# Nanobody replacements against a colicin D immunity protein domain

The target was a colicin D immunity protein domain-containing protein from a Bacillota bacterium.

Target sequence: MSNREEILNLFRKILSSLLCISMETSDKHLKEKSLKYINEFENEYKSYYNLKKYFISNISEIVDFCNECYEDKDVFDYAEDVEYGLRELVNLSNKKGNN

Starting nanobody, numbered sequentially along the chain: QVQLVETGGGLVQPGGSLKLSCAASGSSLSSYLTGWYRQAPGKQRELVATMFDDGPIYSEDSVKGRFTISRDNAKNTVYLQMNSLKPEDTAVYYCNALYFEPPRLNYWGQGTQVTVSS

Computed backbone of the complex, before any changes:
């Protein structure tokens, strides 16, 4: 599987985990932020470059959101999956041959 | 606990150059995603450039070819070389260091002002 295909699979996994957070949390703040990121993802989905740019540009904010989720027992595993996906995105984006 | 301190900001004429430094203490920046953000008056904070262990991974379209992020691990310092500066580059520049391994740490510097004006 190419780095591009791996990155596209990471985007899908991150989106799925954000959706699970939005569905399972009872915290209105966490729900609203997760839905915000989902909506922004969907607006960028048309272009691999734009979606990659979105994630890298917002990575610190999204990690801070995931850290907020850790106090919610219903969603902390999904938040861990989001952070893992972001970490792997960085690793794959830093590899040579990801052109 | 990591502390980040930015230096190198200042007033510069259009077309000029500045080199920002972000010195880290408390831990090595190895395996941190490190980057520079900026926030202009009346605008949202935006990512300028970011790098990981193997080098740069992103720079904002408006600064490509003009700004270069680099890191000296021996000095535990991240740099932003800014060339061909324009008035629209005026902003407070912030250093960021993000570590994904547990306990997953996100650190910010205090910021340094860059003003590009004749």
């Amino acid at each position: 599987m190419s780095n591009r295909e791996e990155i596209l699979n990471l985007f899908r996994k991150i989106l799925s985990s954000l959706l699970c957070i939005s569905m399972e949390t009872s915290d209105k703040h966490l729900k609203e932020k997760s839905l915000k990121y989902i909506n922004e993802f969907e607006n960028e989905y048309k272009s691999y470059y734009n979606l990659k740019k979105y994630f890298i540009s917002n990575i610190s904010e999204i990690v801070d959101f995931c850290n907020e989720c850790y106090e919610d027992k219903d969603v902390f595993d999904y938040a861990e999956d989001v952070e893992y996906g972001l970490r792997e995105l960085v690793n794959l984006s830093n590899k040579k041959g990801n052109n | 606990q990591v502390q980040l301190v930015e230096t190198g900001g200042g007033l510069v004429q259009p077309g000029g150059s500045l080199k920002l430094s972000c010195a880290a203490s408390g831990s090595s920046l190895s395996s941190y995603l490190t980057g520079w953000y900026r926030q202009a008056p009346g605008k949202q904070r935006e990512l300028v450039a970011t790098m990981f262990d193997d080098g740069p991974i992103y720079s904002e379209d408006s600064v490509k070819g003009r700004f270069t992020i680099s890191r000296d691990n021996a000095k535990n310092t991240v740099y932003l070389q800014m060339n061909s500066l324009k008035p629209e580059d005026t902003a407070v520049y912030y250093c960021n260091a993000l570590y994904f391994e547990p306990p997953r740490l996100n650190y910010w510097g205090q910021g340094t002002q860059v003003t590009v004006s004749s």

All structures and binding outcomes here were predicted computationally, and none was measured in an assay.

## Round 1: F52W, G55P and I57L

In the binder's CDR2, F52 rested against target V90 and N94, the G55 backbone hydrogen-bonded to N94, and I57 also touched N94. For the combined variant, predicted binding deteriorated, so the parent sequence stayed. No reliable binding pose emerged. Tryptophan adds bulk and proline restricts the backbone, either of which might have disturbed the loop, but their effects could not be separated.

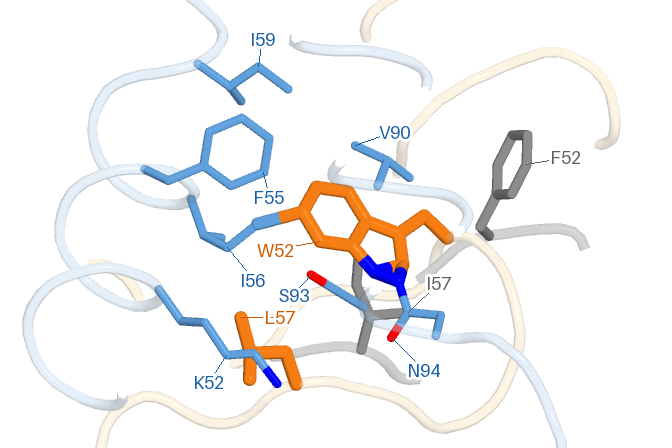
F52W and I57L near target V90, S93 and N94, with old side chains gray, new ones orange and target residues blue. Throughout, dashed lines are the polar contacts of just the one model drawn; the discussion ignores those that don't recur across predictions.

## Round 2: E101N

Binder E101, in CDR3, lay against target R87 and formed a salt bridge with it. Following E101N, the modelled complex was less stable, and the replacement was dropped. The variant could not be placed with confidence. Losing the charge pair may have mattered in this particular parent sequence.

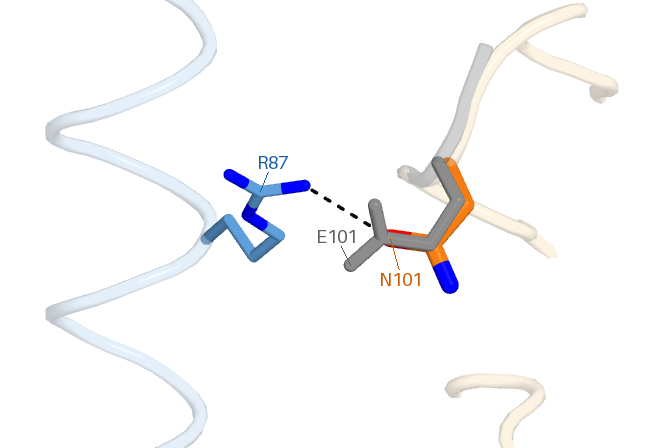
E101N beside target R87.

## Round 3: L98I

Binder L98, also in CDR3, sat on the hydrophobic target residues I59 and V63. The predicted effect of L98I on binding, judged against the parent sequence, was an improvement, and it was carried forward. I98 kept those contacts and added target S60, while binder I57 reached target V90. Isoleucine branches closer to the backbone than leucine, which probably suited this helical surface.

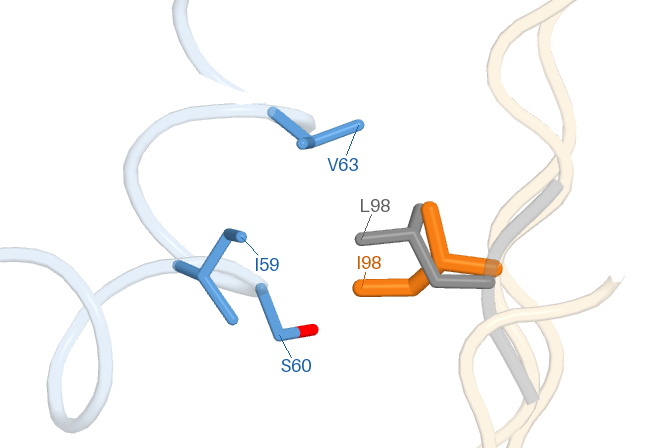
L98I with target I59, S60 and V63.

## Round 4: Y58T

Binder Y58, in CDR2, covered target K53 and I56 and hydrogen-bonded to S57. The Y58T change was predicted to hurt binding badly and was discarded. No dependable pose remained. Threonine has neither the ring's surface nor its reach, which this parent sequence may have relied on.

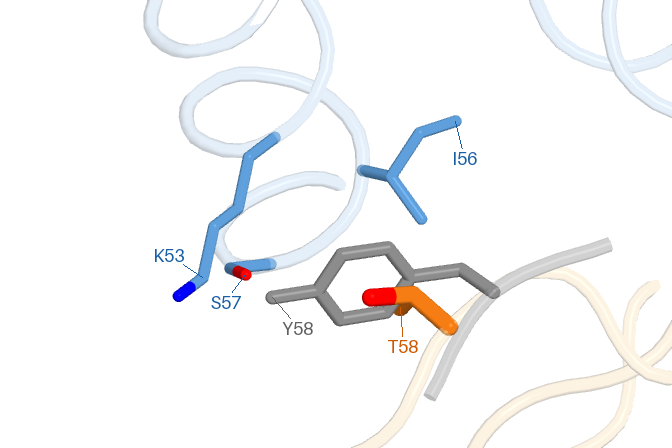
Y58T with target K53, I56 and S57.

## Round 5: F100L

Binder F100, in CDR3, spread across target I59, V63, E83, L86, R87 and V90. For the F100L variant, computed affinity held roughly steady, and the parent sequence was retained. Leucine touched only R87 and V90. Binder E101 gained packing against target R87, and binder R104 a hydrogen bond to target Y70, while binder I57 lost target V90 and binder Y58 its bond to target S57. Apparently a smaller hydrophobic side chain sufficed.

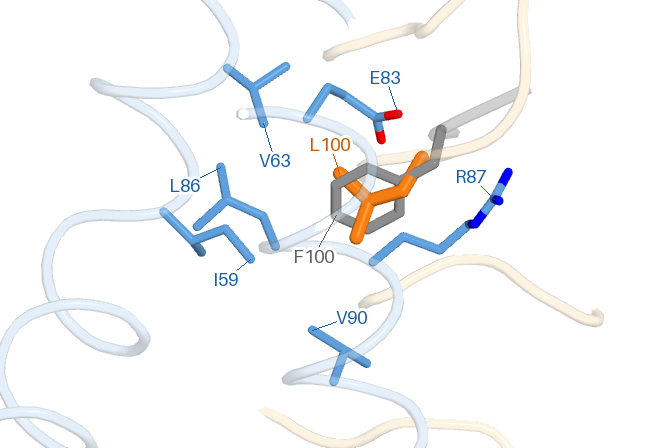
F100L among target I59, V63, E83, L86, R87 and V90.

## Round 6: E101N

Binder E101, salt-bridged to target R87, was replaced again, now with I98 present. For the E101N variant, predicted binding persisted about unchanged, and the parent sequence stayed. N101 hydrogen-bonded to R87, and binder R104 gained a hydrogen bond to target Y70. The contrast with round 2 suggests that I98 made the charge pair dispensable.

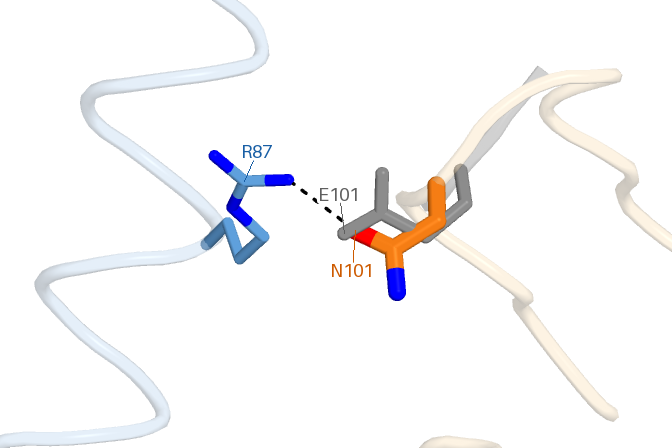
E101N and target R87.

## Round 7: F100Y

Binder F100 lay on the largely hydrophobic patch around target I59, V63, L86 and V90. Following F100Y, the modelled complex was far less stable, so phenylalanine remained. There was no trustworthy pose to inspect. Tyrosine adds only a hydroxyl, which may have been crowded or buried without a hydrogen-bond partner.

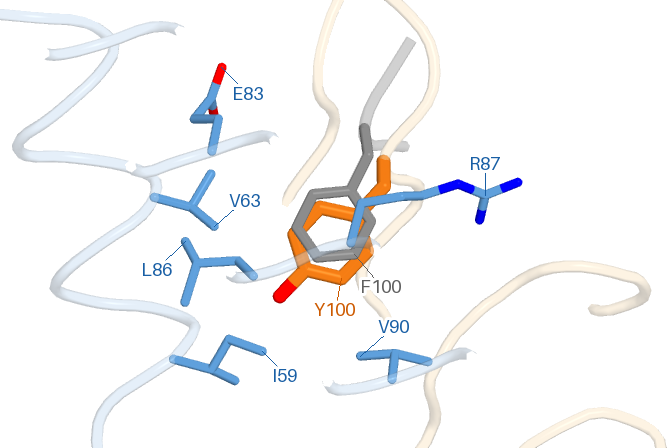
F100Y with target I59, V63, E83, L86, R87 and V90.

## Round 8: E101Q

This replacement removed the charge with which binder E101 paired with target R87, while preserving its length. The predicted effect of E101Q on binding was essentially neutral, and it was not adopted. Q101 only grazed R87, further evidence that this parent sequence did not need the salt bridge.

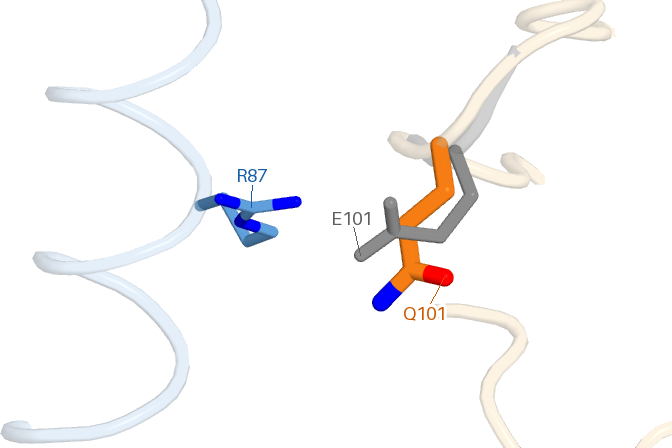
E101Q next to target R87.

## Round 9: E101D

Here binder E101, the partner of target R87, was shortened but stayed acidic. The E101D change was about neutral for predicted binding, leaving the parent sequence in place. Aspartate kept the salt bridge, although binder I57 lost contact with target V90. Side-chain length seemed to matter little here.

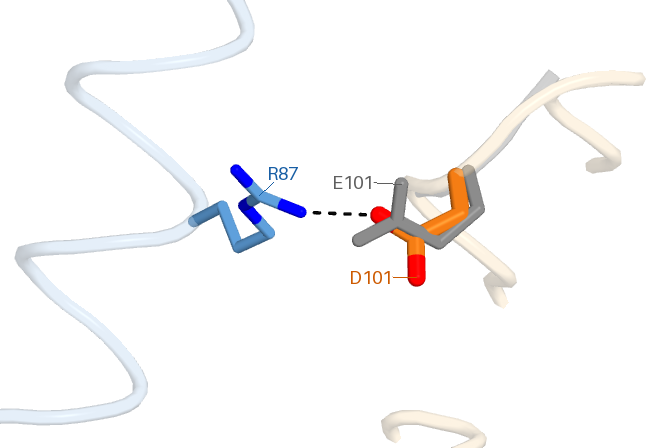
E101D next to target R87.

## Round 10: L33F, I98Y and F100Y

Binder L33, in CDR1, touched target I59 and V90. Binder I98 and F100 shared target I59 and V63, with F100 extending to L86, R87 and V90. For the triple variant, computed affinity declined sharply, and it was discarded. No convincing pose was found. The larger side chains may have overfilled the patch, though F100Y alone had already caused a large predicted loss, so little could be concluded about the other two.

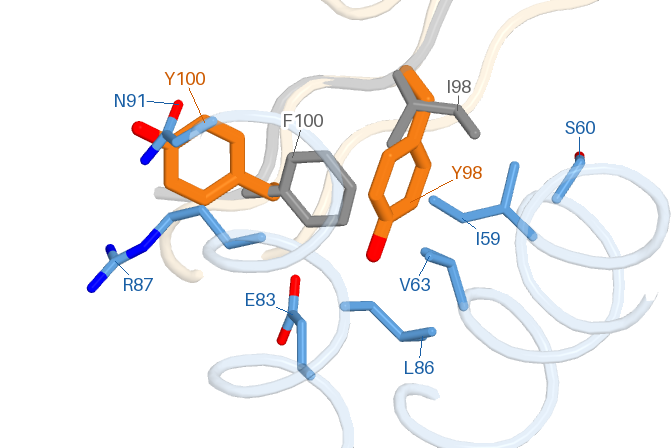
F100Y and I98Y, laid onto the parent's pose, near target I59, S60, V63, L86 and R87.

## Round 11: F52Y, F100L and E101N

Binder F52 contacted target V90 and N94, binder F100 covered the patch from target I59 to V90, and binder E101 paired with target R87. For this variant, predicted binding improved, and all three replacements entered the parent sequence.

Y52 retained V90 and N94, L100 touched R87 and V90, and N101 hydrogen-bonded to R87. Binder D54 and G55 lost their backbone hydrogen bonds to target N94. F100L and E101N had each been neutral alone, so the gain could have come from F52Y or from the combination. The contacts did not explain it.

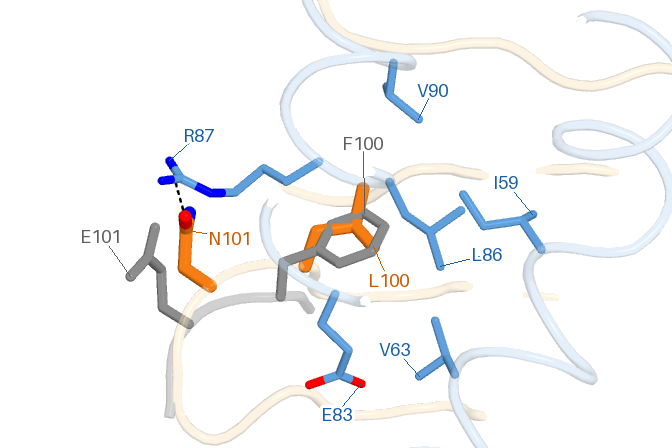
F100L and E101N with target I59, V63, E83, L86, R87 and V90.

## Round 12: N106Q

Binder N106, in CDR3, hydrogen-bonded to target D64 and S60, including the S60 backbone. Following N106Q, the modelled complex was about equally stable, and asparagine stayed. Glutamine preserved those bonds and also leaned on S60, while binder Y58 lost its bond to target S57 and binder I98 lost target I59. Either amide could apparently serve.

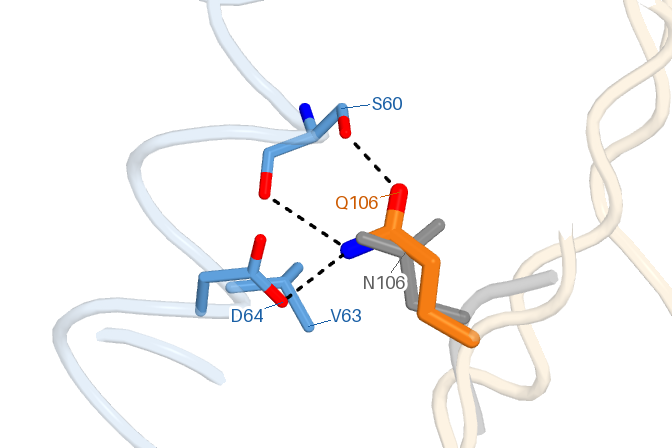
N106Q with target S60, V63 and D64.

## Round 13: D54E, N101T and N106D

Binder D54 only brushed target N94, binder N101 hydrogen-bonded to target R87, and binder N106 bonded to target S60 and D64. The combined effect on predicted binding was a large reduction, and the parent sequence stood. The pose became uncertain. N106D would exchange a hydrogen-bond donor for a negative charge beside target D64, a plausible cause, but it was not tested alone.

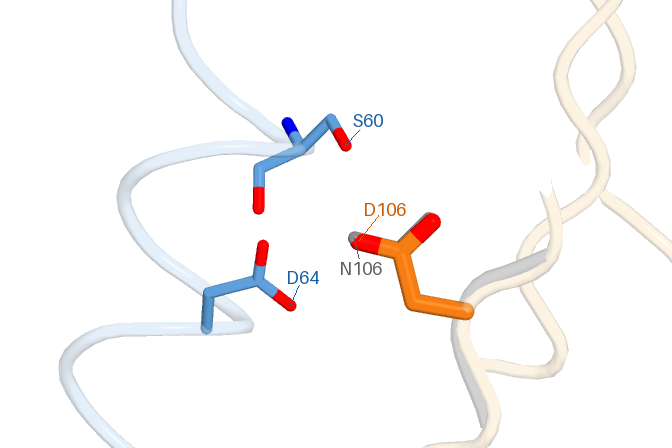
N106D, laid onto the parent's pose, beside target S60 and D64.

## Round 14: Y58S

Binder Y58 still covered target K53 and I56 and bonded to S57. The Y58S change was roughly neutral for predicted binding and was not kept. Serine hardly reached K53 or I56, but binder S59 formed a backbone hydrogen bond with target K53, and binder I57 traded target S93 and N94 for I56. That rearrangement may have compensated. Both the residue and the parent sequence differed from round 4, so either could account for the contrast with Y58T.

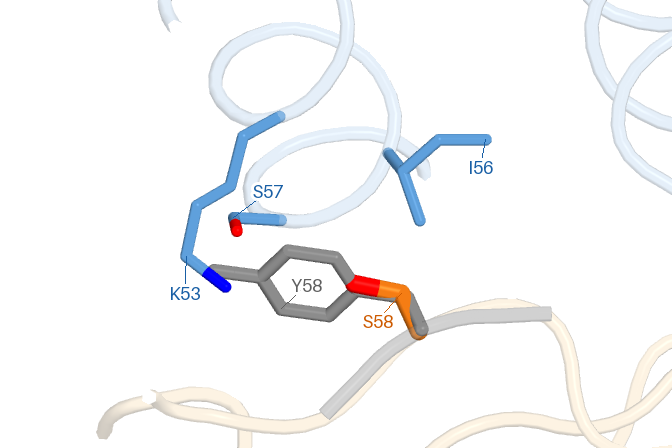
Y58S with target K53, I56 and S57.

## Round 15: L33I, N101E and N106Q

Binder L33 bridged target I59 and V90, binder N101 bonded to target R87, and binder N106 to target S60 and D64. For this variant, computed affinity declined, so it was set aside.

E101 restored the R87 salt bridge and Q106 kept the hydrogen bonds. However, I33 touched only V90, and binder L100 shifted from target V90 to L86. Since N106Q alone had been neutral, disturbed packing around L33I was a reasonable suspect, though unproven.

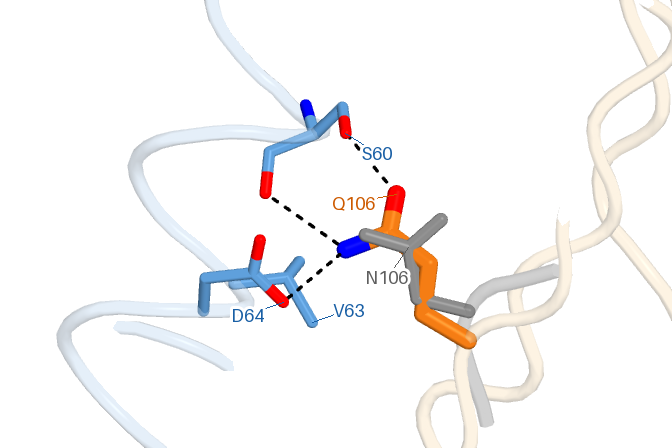
N106Q beside target S60, V63 and D64.

## Round 16: L33I, D54E and G55E

Binder L33 contacted target I59 and V90, whereas binder D54 and G55 scarcely met target N94. For this combination, predicted binding deteriorated greatly, and the parent sequence stayed. I33 again missed I59, and binder L100 again lost target V90. E54 made no stable contact, and E55 only skimmed N94. The repeated pattern pointed toward L33I, but the glutamates could also have strained CDR2.

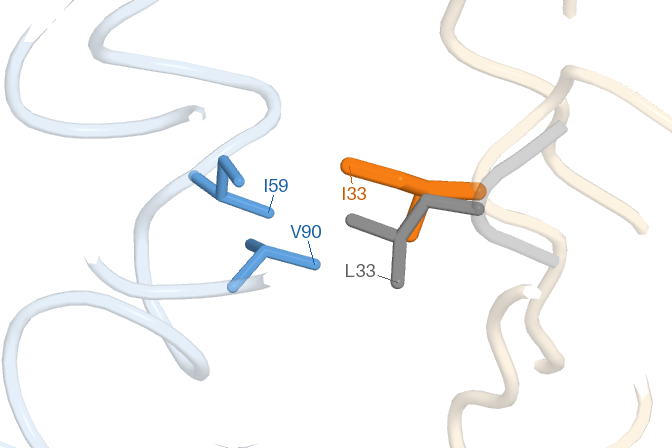
L33I with target I59 and V90.

## Round 17: L100A

Binder L100 rested on target R87 and V90. Following L100A, the modelled complex was less stable, and leucine was retained. Alanine lost V90 and hardly met R87, although binder P103 came into contact with R87. A methyl group was probably too small for a site that had accepted leucine and phenylalanine.

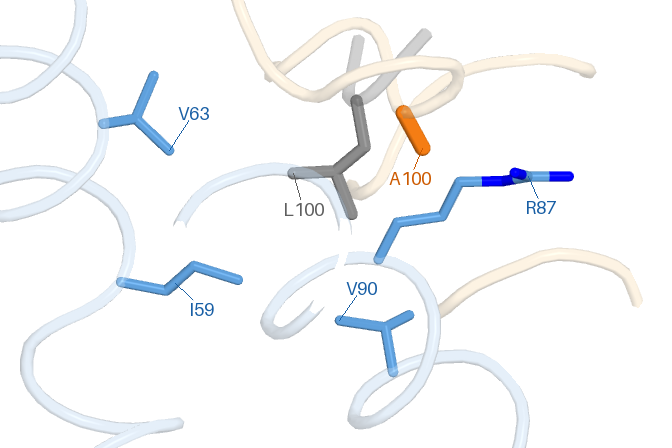
L100A with target I59, V63, R87 and V90.

## Round 18: R104S

Binder R104, in CDR3, formed salt bridges with target E80 and E83, lay against E83 and hydrogen-bonded to Y70. The effect of R104S on predicted binding was a large improvement, and the variant became the parent sequence.

S104 made backbone hydrogen bonds to target N67 and E83, plus a side-chain bond to E83. Binder P102 settled onto target E80 and E83, and binder L100 reached target I59. Removing the long arginine probably let the loop sit closer, outweighing the lost salt bridges.

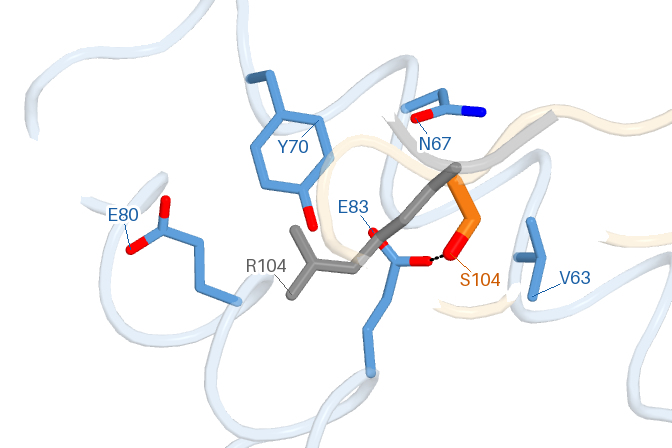
R104S with target V63, N67, Y70, E80 and E83.

## Round 19: N101E

Binder N101 hydrogen-bonded to target R87. The N101E change was about neutral for predicted binding, so asparagine stayed. Glutamate re-formed the salt bridge without evident benefit, perhaps because the cost of shedding water offset the attraction.

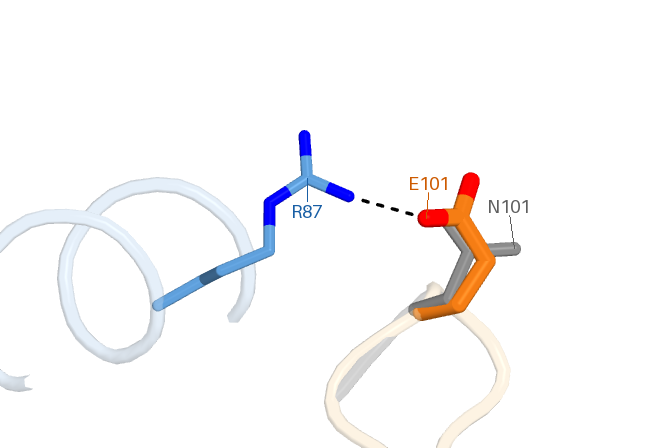
N101E beside target R87.

## The final design

The best design came from round 18 and carried F52Y, L98I, F100L, E101N and R104S. It had a confidently modelled interface and was predicted to bind far better than the starting nanobody.

Final sequence: QVQLVETGGGLVQPGGSLKLSCAASGSSLSSYLTGWYRQAPGKQRELVATMYDDGPIYSEDSVKGRFTISRDNAKNTVYLQMNSLKPEDTAVYYCNAIYLNPPSLNYWGQGTQVTVSS

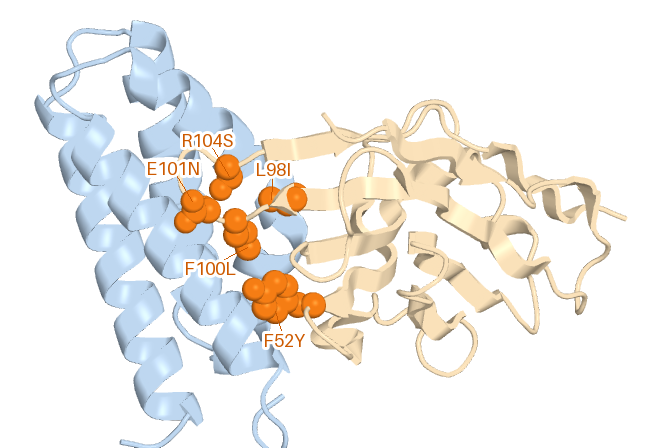
The final complex, with the target pale blue, the binder pale orange and side chains that differ from the start as orange spheres.

## What this target wants from a binder

The predictions favor medium-sized hydrophobic side chains over target I59, V63 and V90, supplied by binder L33, I98 and L100. Position 100 accepted leucine or phenylalanine, whereas alanine and tyrosine are best avoided. Combinations altering L33 all fared worse, although that position was never isolated.

Around this patch, the predictions favor close polar contacts: serine at binder 104 against target N67 and E83, and an amide at binder 106 facing target S60 and D64, where an acid looks risky. Once I98 was present, binder 101 tolerated acids or amides opposite target R87. Salt bridges were a poor guide to predicted affinity.

Binder Y52 and I57 covered the region around target V90, while binder L47, Y58 and D61 met the stretch containing target K53, I56 and S57. Tyrosine is the safer predicted choice at binder 58, since serine was tolerated in one parent sequence but threonine was very costly in another. Even a replacement already tried deserves a fresh check whenever the parent sequence changes.